Nanobody against a Fido domain-containing protein: a residue-by-residue walkthrough

Target, Fido domain-containing protein from Rhizobiaceae (possibly one domain of it): MSEPAWIALQDVIAINRRLLLDTAEQHFVRDRAALESALHRPRFQANYLQISAVSWLASCLIQAIGKAHAFEQGNKRTAWLAGRYFIATNGYRLTLTTEDQEMLKLLIEALIVTDADPSGLAGELDKRMTLA
Starting binder, a nanobody numbered sequentially along the chain: QVQLVESGGGLVQAGDSLRLSCAASGLDLDDYLMGWFRQAPGREREFVASILWAGSGTYGTDSVKGRFAISRDNAKNTMYLQMNSLKPEDTAVYYCAALRILGLDNEYDYWGQGTQVTVSS

Computed backbone of the complex, before any changes:
Amino acid sequence: MSEPAWIALQDVIAINRRLLLDTAEQHFVRDRAALESALHRPRFQANYLQISAVSWLASCLIQAIGKAHAFEQGNKRTAWLAGRYFIATNGYRLTLTTEDQEMLKLLIEALIVTDADPSGLAGELDKRMTLA
Amino acid sequence: QVQLVESGGGLVQAGDSLRLSCAASGLDLDDYLMGWFRQAPGREREFVASILWAGSGTYGTDSVKGRFAISRDNAKNTMYLQMNSLKPEDTAVYYCAALRILGLDNEYDYWGQGTQVTVSS
Repeated sequence: MSEPAWIALQDVIAINRRLLLDTAEQHFVRDRAALESALHRPRFQANYLQISAVSWLASCLIQAIGKAHAFEQGNKRTAWLAGRYFIATNGYRLTLTTEDQEMLKLLIEALIVTDADPSGLAGELDKRMTLA
Repeated sequence: QVQLVESGGGLVQAGDSLRLSCAASGLDLDDYLMGWFRQAPGREREFVASILWAGSGTYGTDSVKGRFAISRDNAKNTMYLQMNSLKPEDTAVYYCAALRILGLDNEYDYWGQGTQVTVSS
């Protein structure tokens, strides 16, 4: 199976910066090493577990970035946007309604705050993903 | 309102280089993930490369890594794909696309009409 297109550290940092640009929140990388580790972890898990599904890998990436809490502000939103970026760069379109976004927000919060399994979020993403 | 126009395709020989351009109007590249896709006859469209508004390039397949380079020139509102060491397997119609991922509930996909790249052996 071909390896997915993995996102770069600087892209995640750029996402946090742009996300907060017109807000009262401050872009600041509190822990660069934790972010580097978070980005490597889903790649390691994919290879170890022989998992190549883009929806599952995106869910692991979201969980890893969210749990790393590497930014001063915007950690959950950055994790979500990094997941969307990963899906797009691996050739998929993600189609979400407003209701979908509210449901996904709750699943993402659970994934980050608890030891929830990524497969729940991955299933909901997969239902809404099509080849671009 | 939005228009993406590819150019730079053509017929070349294996080993040659080409540079594709995607000129955008009606959108601000700073708000979009820009990407290149390709579709060969009888095959599904595949991801080639993408570039975030302030980031580096991300590449889809092992066959393009190290040979292709994506870049952007915000002053010209234009994205580029530099294709080096071209192979017959790179023969395809190449499409540029713009995907909005920041902060909105809505999904917008904009696509160019494509430019043909043909690589003869």
The structures and binding effects below are all computed, and however plausible they look, none has been measured.

1. The first candidate changed aspartate 31 to serine. This residue sits in the binder's first CDR loop, where its negative charge formed a salt bridge with the target's Arg18. The replacement was predicted to be unfavorable for binding, by a plain margin, so the starting design stayed the current lead. No reliable placement came out for Ser31, so its new contacts are unknown. A likely reason is that serine carries no charge to pair with an arginine.

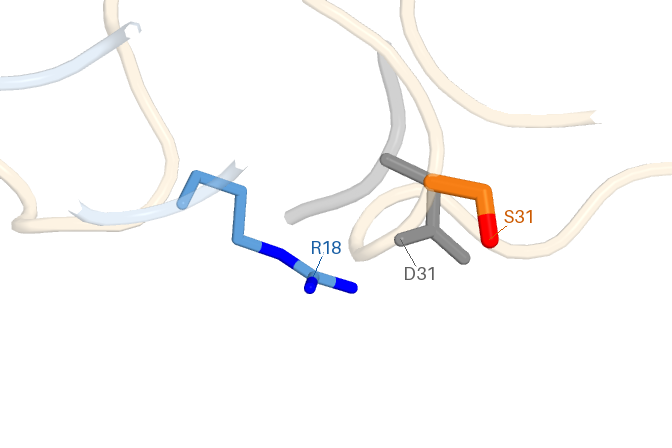
Close-up of aspartate 31 to serine near target Arg18, with the old side chain gray, the new one orange and the target blue. Each close-up shows one of several predicted models, with close polar atoms joined by dashes; a bond that most other predictions lack is treated as absent in the text.

2. Next came leucine 33 to valine, also in the first CDR loop. Leu33 packed against the target's Tyr85. Status of leucine 33 to valine: predicted affinity improved over the current lead, and valine was carried forward. Val33 still packed on Tyr85, so the listed contacts don't explain the gain. Valine is a little smaller and just as greasy, which at least suits an aromatic neighbor.

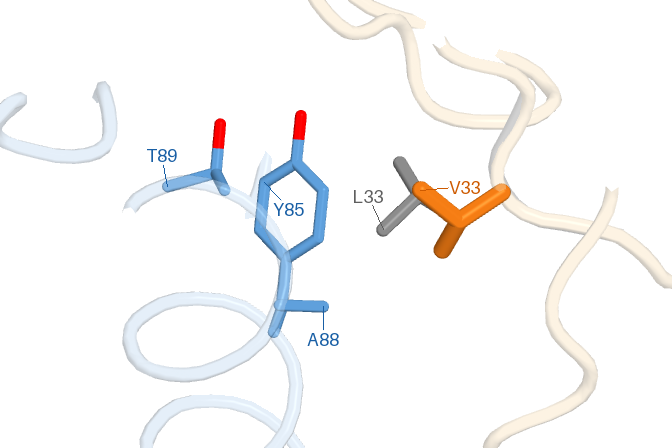
Close-up of leucine 33 to valine, with target residues Tyr85, Ala88 and Thr89 drawn.

3. This candidate changed glutamate 107 to aspartate, in the third CDR loop. Glu107 only grazed the target's Arg84, Arg93 and Leu94. Standing of glutamate 107 to aspartate against the current lead: predicted to underperform it by a wide margin, so Glu107 stayed. Asp107 made no lasting contact, and the binder's Ser50 lost its hydrogen bond to the target's Thr89. Both residues are negatively charged, so charge alone can't account for the drop; the shorter side chain may have mattered here.

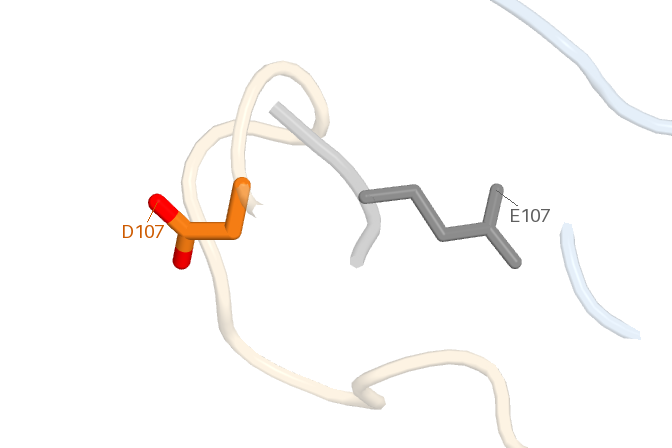
Close-up of glutamate 107 to aspartate, the old binder laid onto the new pose, with no target residue close enough to be drawn.

4. Two replacements in the third CDR loop were tried together: leucine 102 to threonine and asparagine 106 to serine. Leu102 packed on the target's Arg18, while Asn106 had no steady contact. Judged against the current lead, the double variant's predicted hold on the target was much looser, and neither change was kept. Thr102 touched nothing steadily and Ser106 just reached Arg84. Elsewhere, Asp30 gained a backbone hydrogen bond to Arg18, Phe47 packed on Ala5 and Thr58 hydrogen-bonded to Asp11, while Phe37 let go of Ala132 and Thr58 stopped packing on Thr89. The pair doesn't show which replacement did the damage.

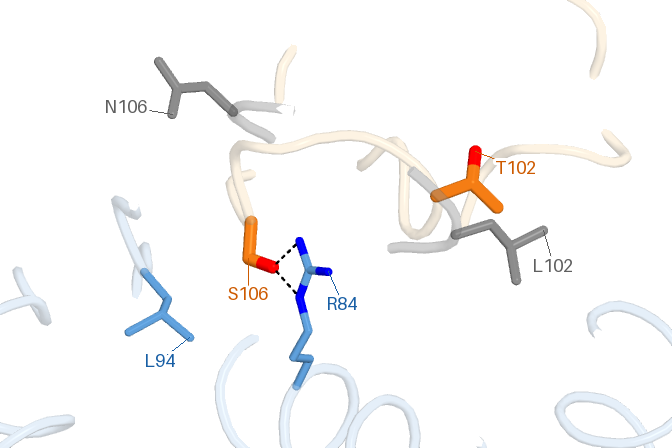
Close-up of leucine 102 to threonine with asparagine 106 to serine, the old binder laid onto the new pose, with target Arg84 and Leu94 drawn.

5. Here asparagine 106 to serine was tried alone. As before, Asn106 had no steady contact with the target in the current lead. The serine variant was predicted to be less able to bind the target, by a plain margin, so asparagine stayed. Ser106 lightly touched Arg84, Leu94 and Thr95. Those contacts are no poorer than the old ones, so they don't explain the loss.

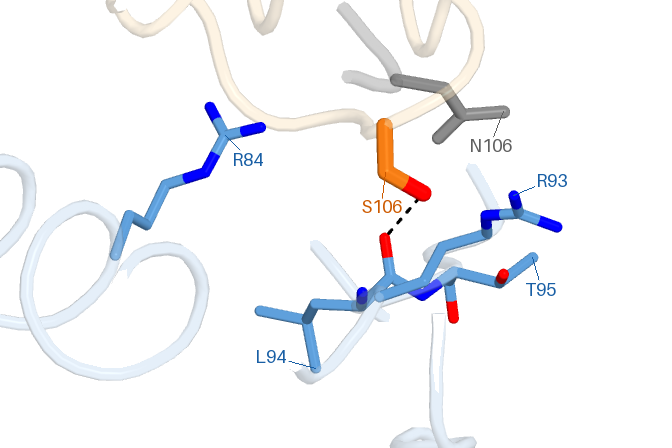
Close-up of asparagine 106 to serine, the old binder laid onto the new pose, with target Arg84, Arg93, Leu94 and Thr95 drawn.

6. This candidate paired isoleucine 101 to threonine with leucine 104 to tyrosine, both in the third CDR loop. Ile101 packed on the target's Arg84 and Tyr85 and made a backbone hydrogen bond to Arg84; Leu104 made a backbone hydrogen bond to Gln101. The pair was predicted to be strongly unfavorable for binding, and both original residues stayed. Neither new side chain could be placed with confidence. Threonine is more polar than isoleucine, which may suit a packed spot less well, but the tyrosine could equally be at fault.

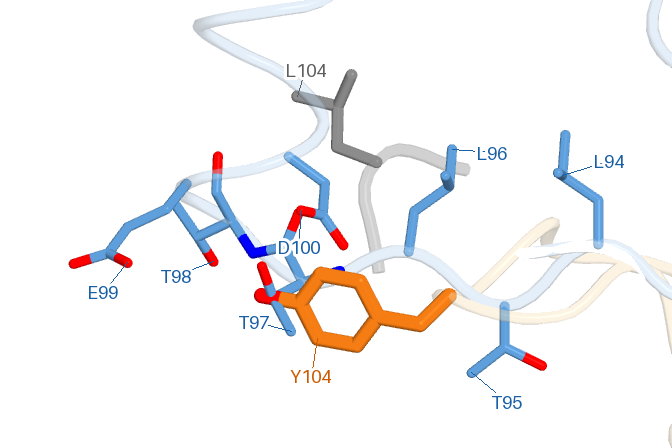
Close-up of leucine 104 to tyrosine, laid onto the earlier design's pose, with target residues Leu94 to Asp100 drawn.

7. Alanine 54 to arginine, in the second CDR loop, was combined with leucine 104 to asparagine in the third. Ala54 skimmed the target's Ala14, and Leu104 held its backbone hydrogen bond to Gln101. Status of the pair: predicted affinity greatly diminished versus the current lead, which stayed unchanged. Neither new residue had a dependable position. Arginine is far larger than alanine and asparagine far more polar than leucine, so either could be the problem.

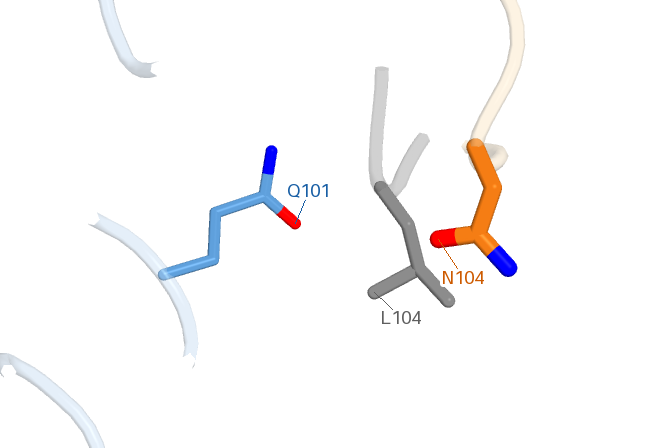
Close-up of leucine 104 to asparagine, laid onto the earlier design's pose, with target Gln101 drawn.

8. Aspartate 105 to serine came next, again in the third CDR loop. Asp105 had only a glancing contact with the target's Gln101. Standing of aspartate 105 to serine against the current lead: predicted to underperform it badly, so aspartate stayed. The position of Ser105 was too uncertain to read, and the slight contact lost doesn't explain so large a drop.

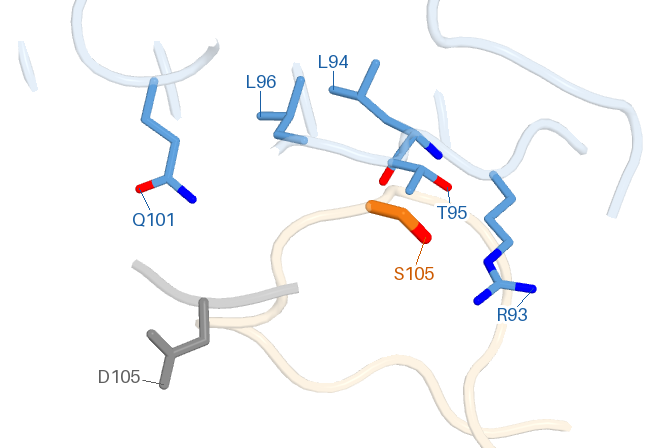
Close-up of aspartate 105 to serine, laid onto the earlier design's pose, with target Arg93, Leu94, Thr95, Leu96 and Gln101 drawn.

9. Leucine 102 to threonine was now tried alone. Leu102 packed on the target's Arg18. Judged against the current lead, this variant's predicted hold on the target was firmer, and threonine was carried forward. Thr102 itself made no steady contact, but the whole binder shifted. Asp30 gained a backbone hydrogen bond to Arg18, Ser50 now hydrogen-bonded to the backbone of Thr89 rather than its side chain, and Leu52 moved from Tyr85 to Ile7. Thr58 lost its packing on Thr89. The benefit, if real, probably comes from this resettling rather than from threonine's own touch.

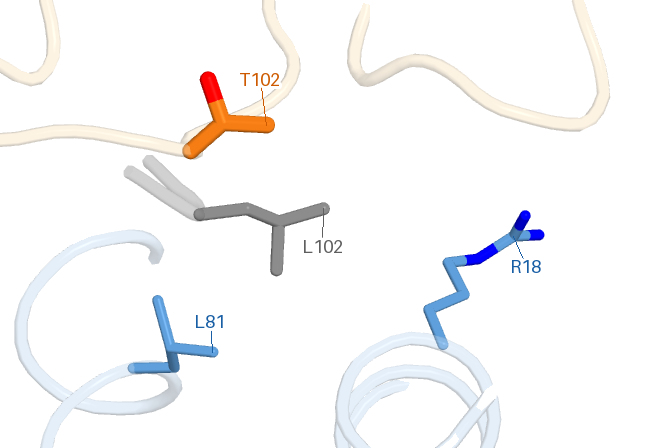
Close-up of leucine 102 to threonine, with target Arg18 and Leu81 drawn.

10. Arginine 100 to glutamate followed, in the third CDR loop. Arg100 only brushed the target's Tyr85. The glutamate variant was predicted to be far less able to bind the target, and arginine stayed. Glu100 had no reliable placement. The replacement reverses the charge, which may be unwelcome here, though the light contact before it names no clear partner.

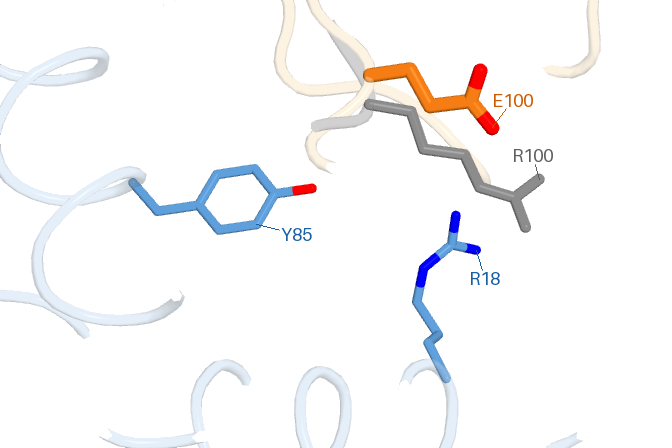
Close-up of arginine 100 to glutamate, with target Arg18 and Tyr85 drawn.

11. Asparagine 106 to phenylalanine was tested in the shifted pose, where Asn106 was much busier. Its side chain hydrogen-bonded to the backbone of the target's Arg84 and Leu94, it packed on Arg93 and Leu94, and its own backbone bonded to that of Leu94. The replacement was predicted to be strongly unfavorable for binding, so asparagine stayed. Phe106 could not be placed with confidence. Its side chain is bulky and can't make the hydrogen bonds asparagine did, which probably counts against it.

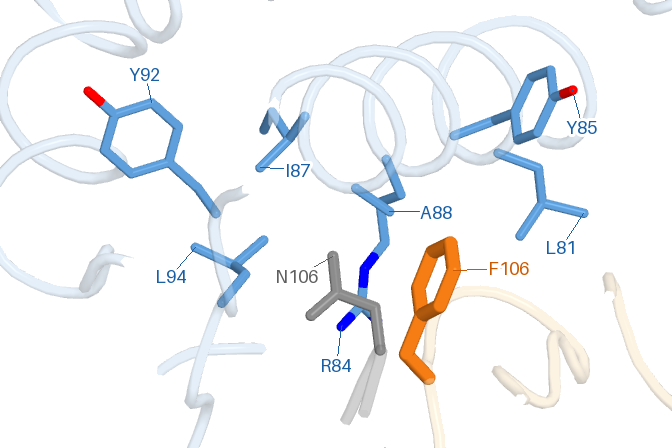
Close-up of asparagine 106 to phenylalanine, with target Leu81, Arg84, Tyr85, Ile87, Ala88, Tyr92 and Leu94 drawn.

12. This candidate joined aspartate 105 to serine with glutamate 107 to aspartate. Asp105 lightly touched the target's Arg84, Arg93, Leu94 and Thr95; Glu107 packed on Arg93 and formed a salt bridge with it. Status of the pair: predicted affinity improved over the current lead, and both were carried forward. Ser105 still grazed Arg84, and Asp107 kept both the packing and the salt bridge. Thr58 regained its packing on Thr89, while Ser50 lost its hydrogen bond to that residue's backbone. Each replacement had fared badly alone, but before threonine 102 was in place, so the gain belongs to the pair in this setting.

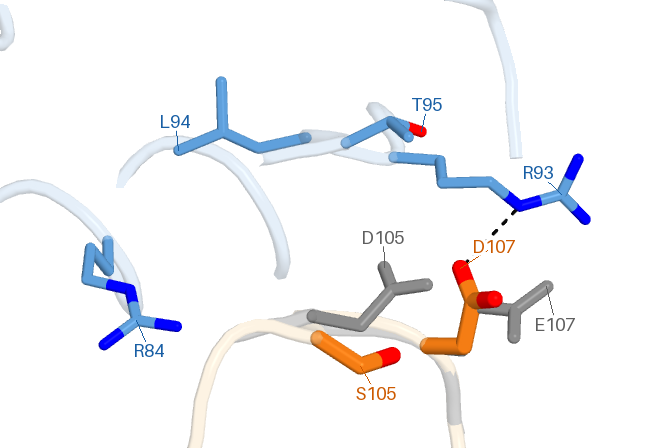
Close-up of aspartate 105 to serine with glutamate 107 to aspartate, with target Arg84, Arg93, Leu94 and Thr95 drawn.

13. Alanine 54 to glutamate was paired with isoleucine 101 to threonine. Ala54 packed on the target's Gln10 and made a backbone hydrogen bond to Asp11. Ile101 packed on Leu81, Arg84 and Tyr85, with a backbone hydrogen bond to Tyr85. Standing of the pair against the current lead: predicted to underperform it by a wide margin, so neither was kept. Neither new residue had a trustworthy position. Glutamate would bring a negative charge close to Asp11, a plausible cost, but the threonine may share the blame.

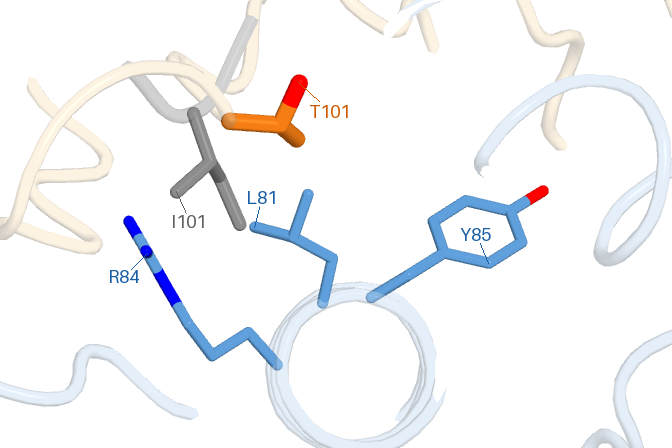
Close-up of isoleucine 101 to threonine, with target Leu81, Arg84 and Tyr85 drawn.

14. Aspartate 30 to isoleucine, in the first CDR loop, was combined with asparagine 106 to serine. Asp30 held the target's Arg18 by a salt bridge and a backbone hydrogen bond; Asn106's side chain hydrogen-bonded to the backbone of Arg84 and packed on Leu94. Judged against the current lead, the pair's predicted hold on the target was much looser, and both were dropped. Ile30 made no steady contact and Ser106 merely skimmed Arg84. Trp53 also lost Ala14, and Thr58 lost Thr89. Isoleucine has no charge to offer Arg18, a likely part of the loss.

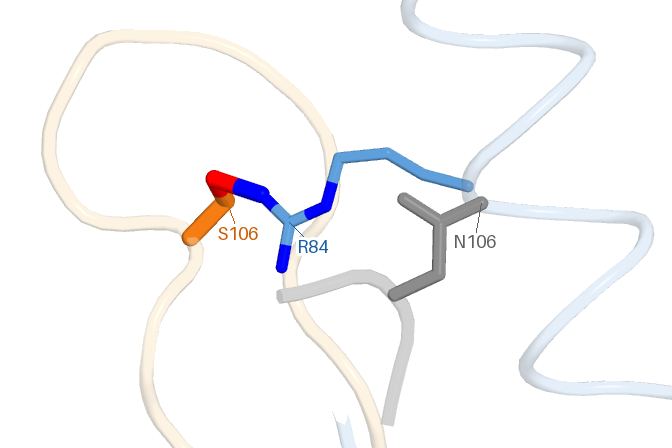
Close-up of asparagine 106 to serine, the old binder laid onto the new pose, with target Arg84 drawn.

15. Arginine 100 to glutamate returned alongside asparagine 106 to valine. Arg100 brushed the target's Tyr85, and Asn106 made the same contacts with Arg84 and Leu94 as in the previous candidate. The double variant was predicted to be far less able to bind the target, and the lead stayed as it was. Glu100 touched nothing steadily, while Val106 packed on Arg84 and Leu94. Ile101 lost its backbone hydrogen bond to Tyr85, and Leu104 its packing on Leu96. Valine's side chain can't replace asparagine's hydrogen bond, though the glutamate may matter as much.

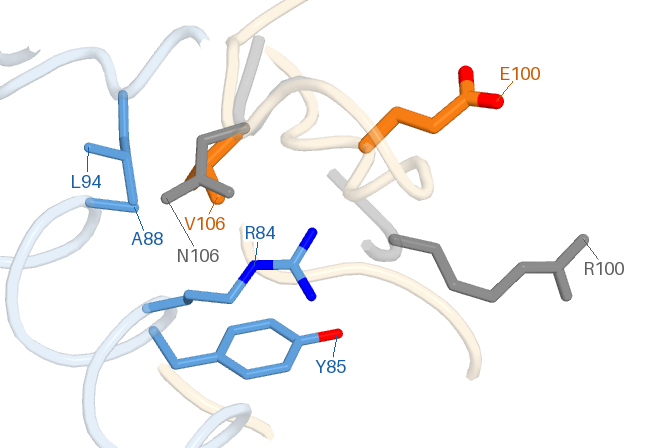
Close-up of arginine 100 to glutamate with asparagine 106 to valine, with target Arg84, Tyr85, Ala88 and Leu94 drawn.

16. Isoleucine 101 to leucine was tried alone. Ile101 packed on the target's Leu81, Arg84 and Tyr85 and made a backbone hydrogen bond to Tyr85. The replacement was predicted to be strongly unfavorable for binding, so isoleucine stayed. Leu101 kept that packing and added Ile15, but its backbone hydrogen bond moved to Arg84. Leu52 swapped Ile7 and Thr89 for Ile15 and Tyr85, and Trp53 traded its backbone hydrogen bond to Asp11 for a side-chain one to the backbone of Ala14. Contacts were exchanged more than lost, so they don't clearly explain the size of the drop.

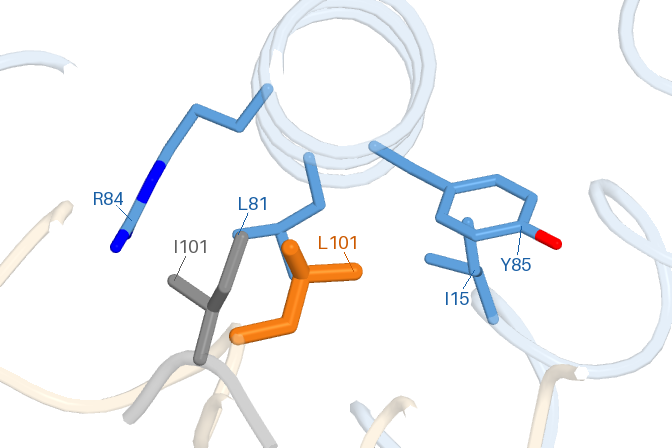
Close-up of isoleucine 101 to leucine, with target Ile15, Leu81, Arg84 and Tyr85 drawn.

17. Arginine 100 to isoleucine put a greasy side chain where Arg100 had brushed the target's Tyr85. Status of arginine 100 to isoleucine: predicted affinity greatly diminished versus the current lead, and arginine stayed. Ile100 just touched Arg84, and the binder shifted. Ser50 gained a hydrogen bond to Tyr85, and Leu52 gained Ile15 and Tyr85 but lost Ile7; Phe37 lost Ala132 and Phe47 lost Gly91. The loss of arginine's positive charge may contribute, though its own contact was slight.

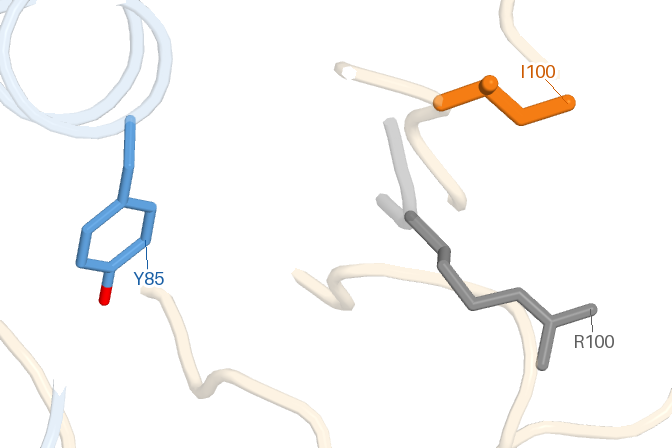
Close-up of arginine 100 to isoleucine, with target Tyr85 drawn.

18. Aspartate 30 to glutamine was tried alone. Asp30 held the target's Arg18 through both a salt bridge and a backbone hydrogen bond. Standing of aspartate 30 to glutamine against the current lead: predicted to underperform it by a wide margin, so aspartate stayed. Gln30 kept the backbone hydrogen bond but not the salt bridge. Glutamine is polar but uncharged, so the missing charge pair is the likeliest reason.

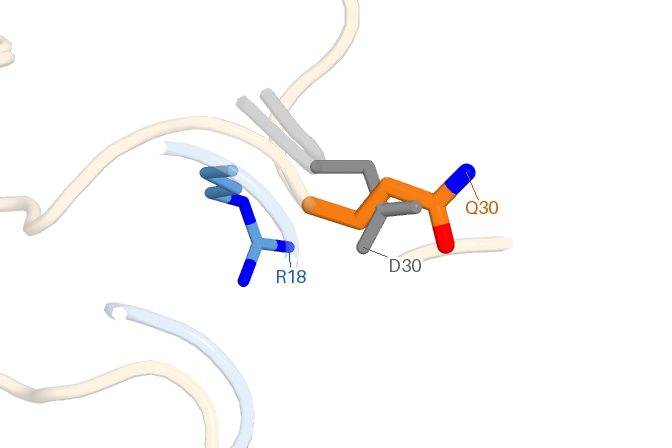
Close-up of aspartate 30 to glutamine, with target Arg18 drawn.

The best design overall is therefore the one from candidate 12, carrying valine 33, threonine 102, serine 105 and aspartate 107. It is predicted to bind far better than the starting design.

Final binder: QVQLVESGGGLVQAGDSLRLSCAASGLDLDDYVMGWFRQAPGREREFVASILWAGSGTYGTDSVKGRFAISRDNAKNTMYLQMNSLKPEDTAVYYCAALRITGLSNDYDYWGQGTQVTVSS

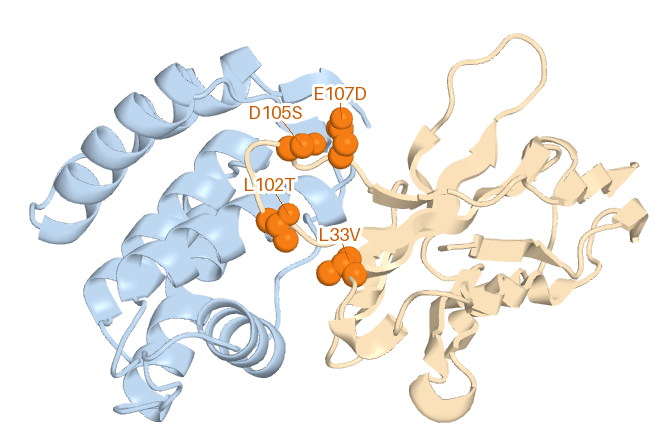
The whole final complex, target pale blue and binder pale orange, with the side chains that differ from the start as orange spheres.

So what does this target seem to want? The predictions favor negative charge opposite Arg18, from aspartates at binder positions 30 and 31; uncharged replacements did worse at both, though isoleucine 30 was only tried with a second change. They also favor an acid at 107 to pair with Arg93. Aspartate did well there only together with serine 105 and after threonine 102 was in place, so those positions are best considered jointly.

Around Tyr85, the predictions favor compact greasy side chains: valine at 33 and isoleucine at 101. Even leucine at 101 cost a lot, while threonine there was only seen in pairs. At 106 they favor asparagine, whose side chain reaches the backbone of Arg84 in the final design. Serine and phenylalanine each did worse alone, and valine failed alongside another change.

Arginine is favored at 100, since both glutamate and isoleucine did much worse, even though its visible contact is slight. Threonine is favored at 102 despite touching nothing steadily, a reminder that a side chain can matter through how the whole binder settles. The evidence is weaker at 54 and 104: charged residues at 54, and tyrosine or asparagine at 104, were tried only in failing pairs, so keeping alanine and leucine is the cautious reading.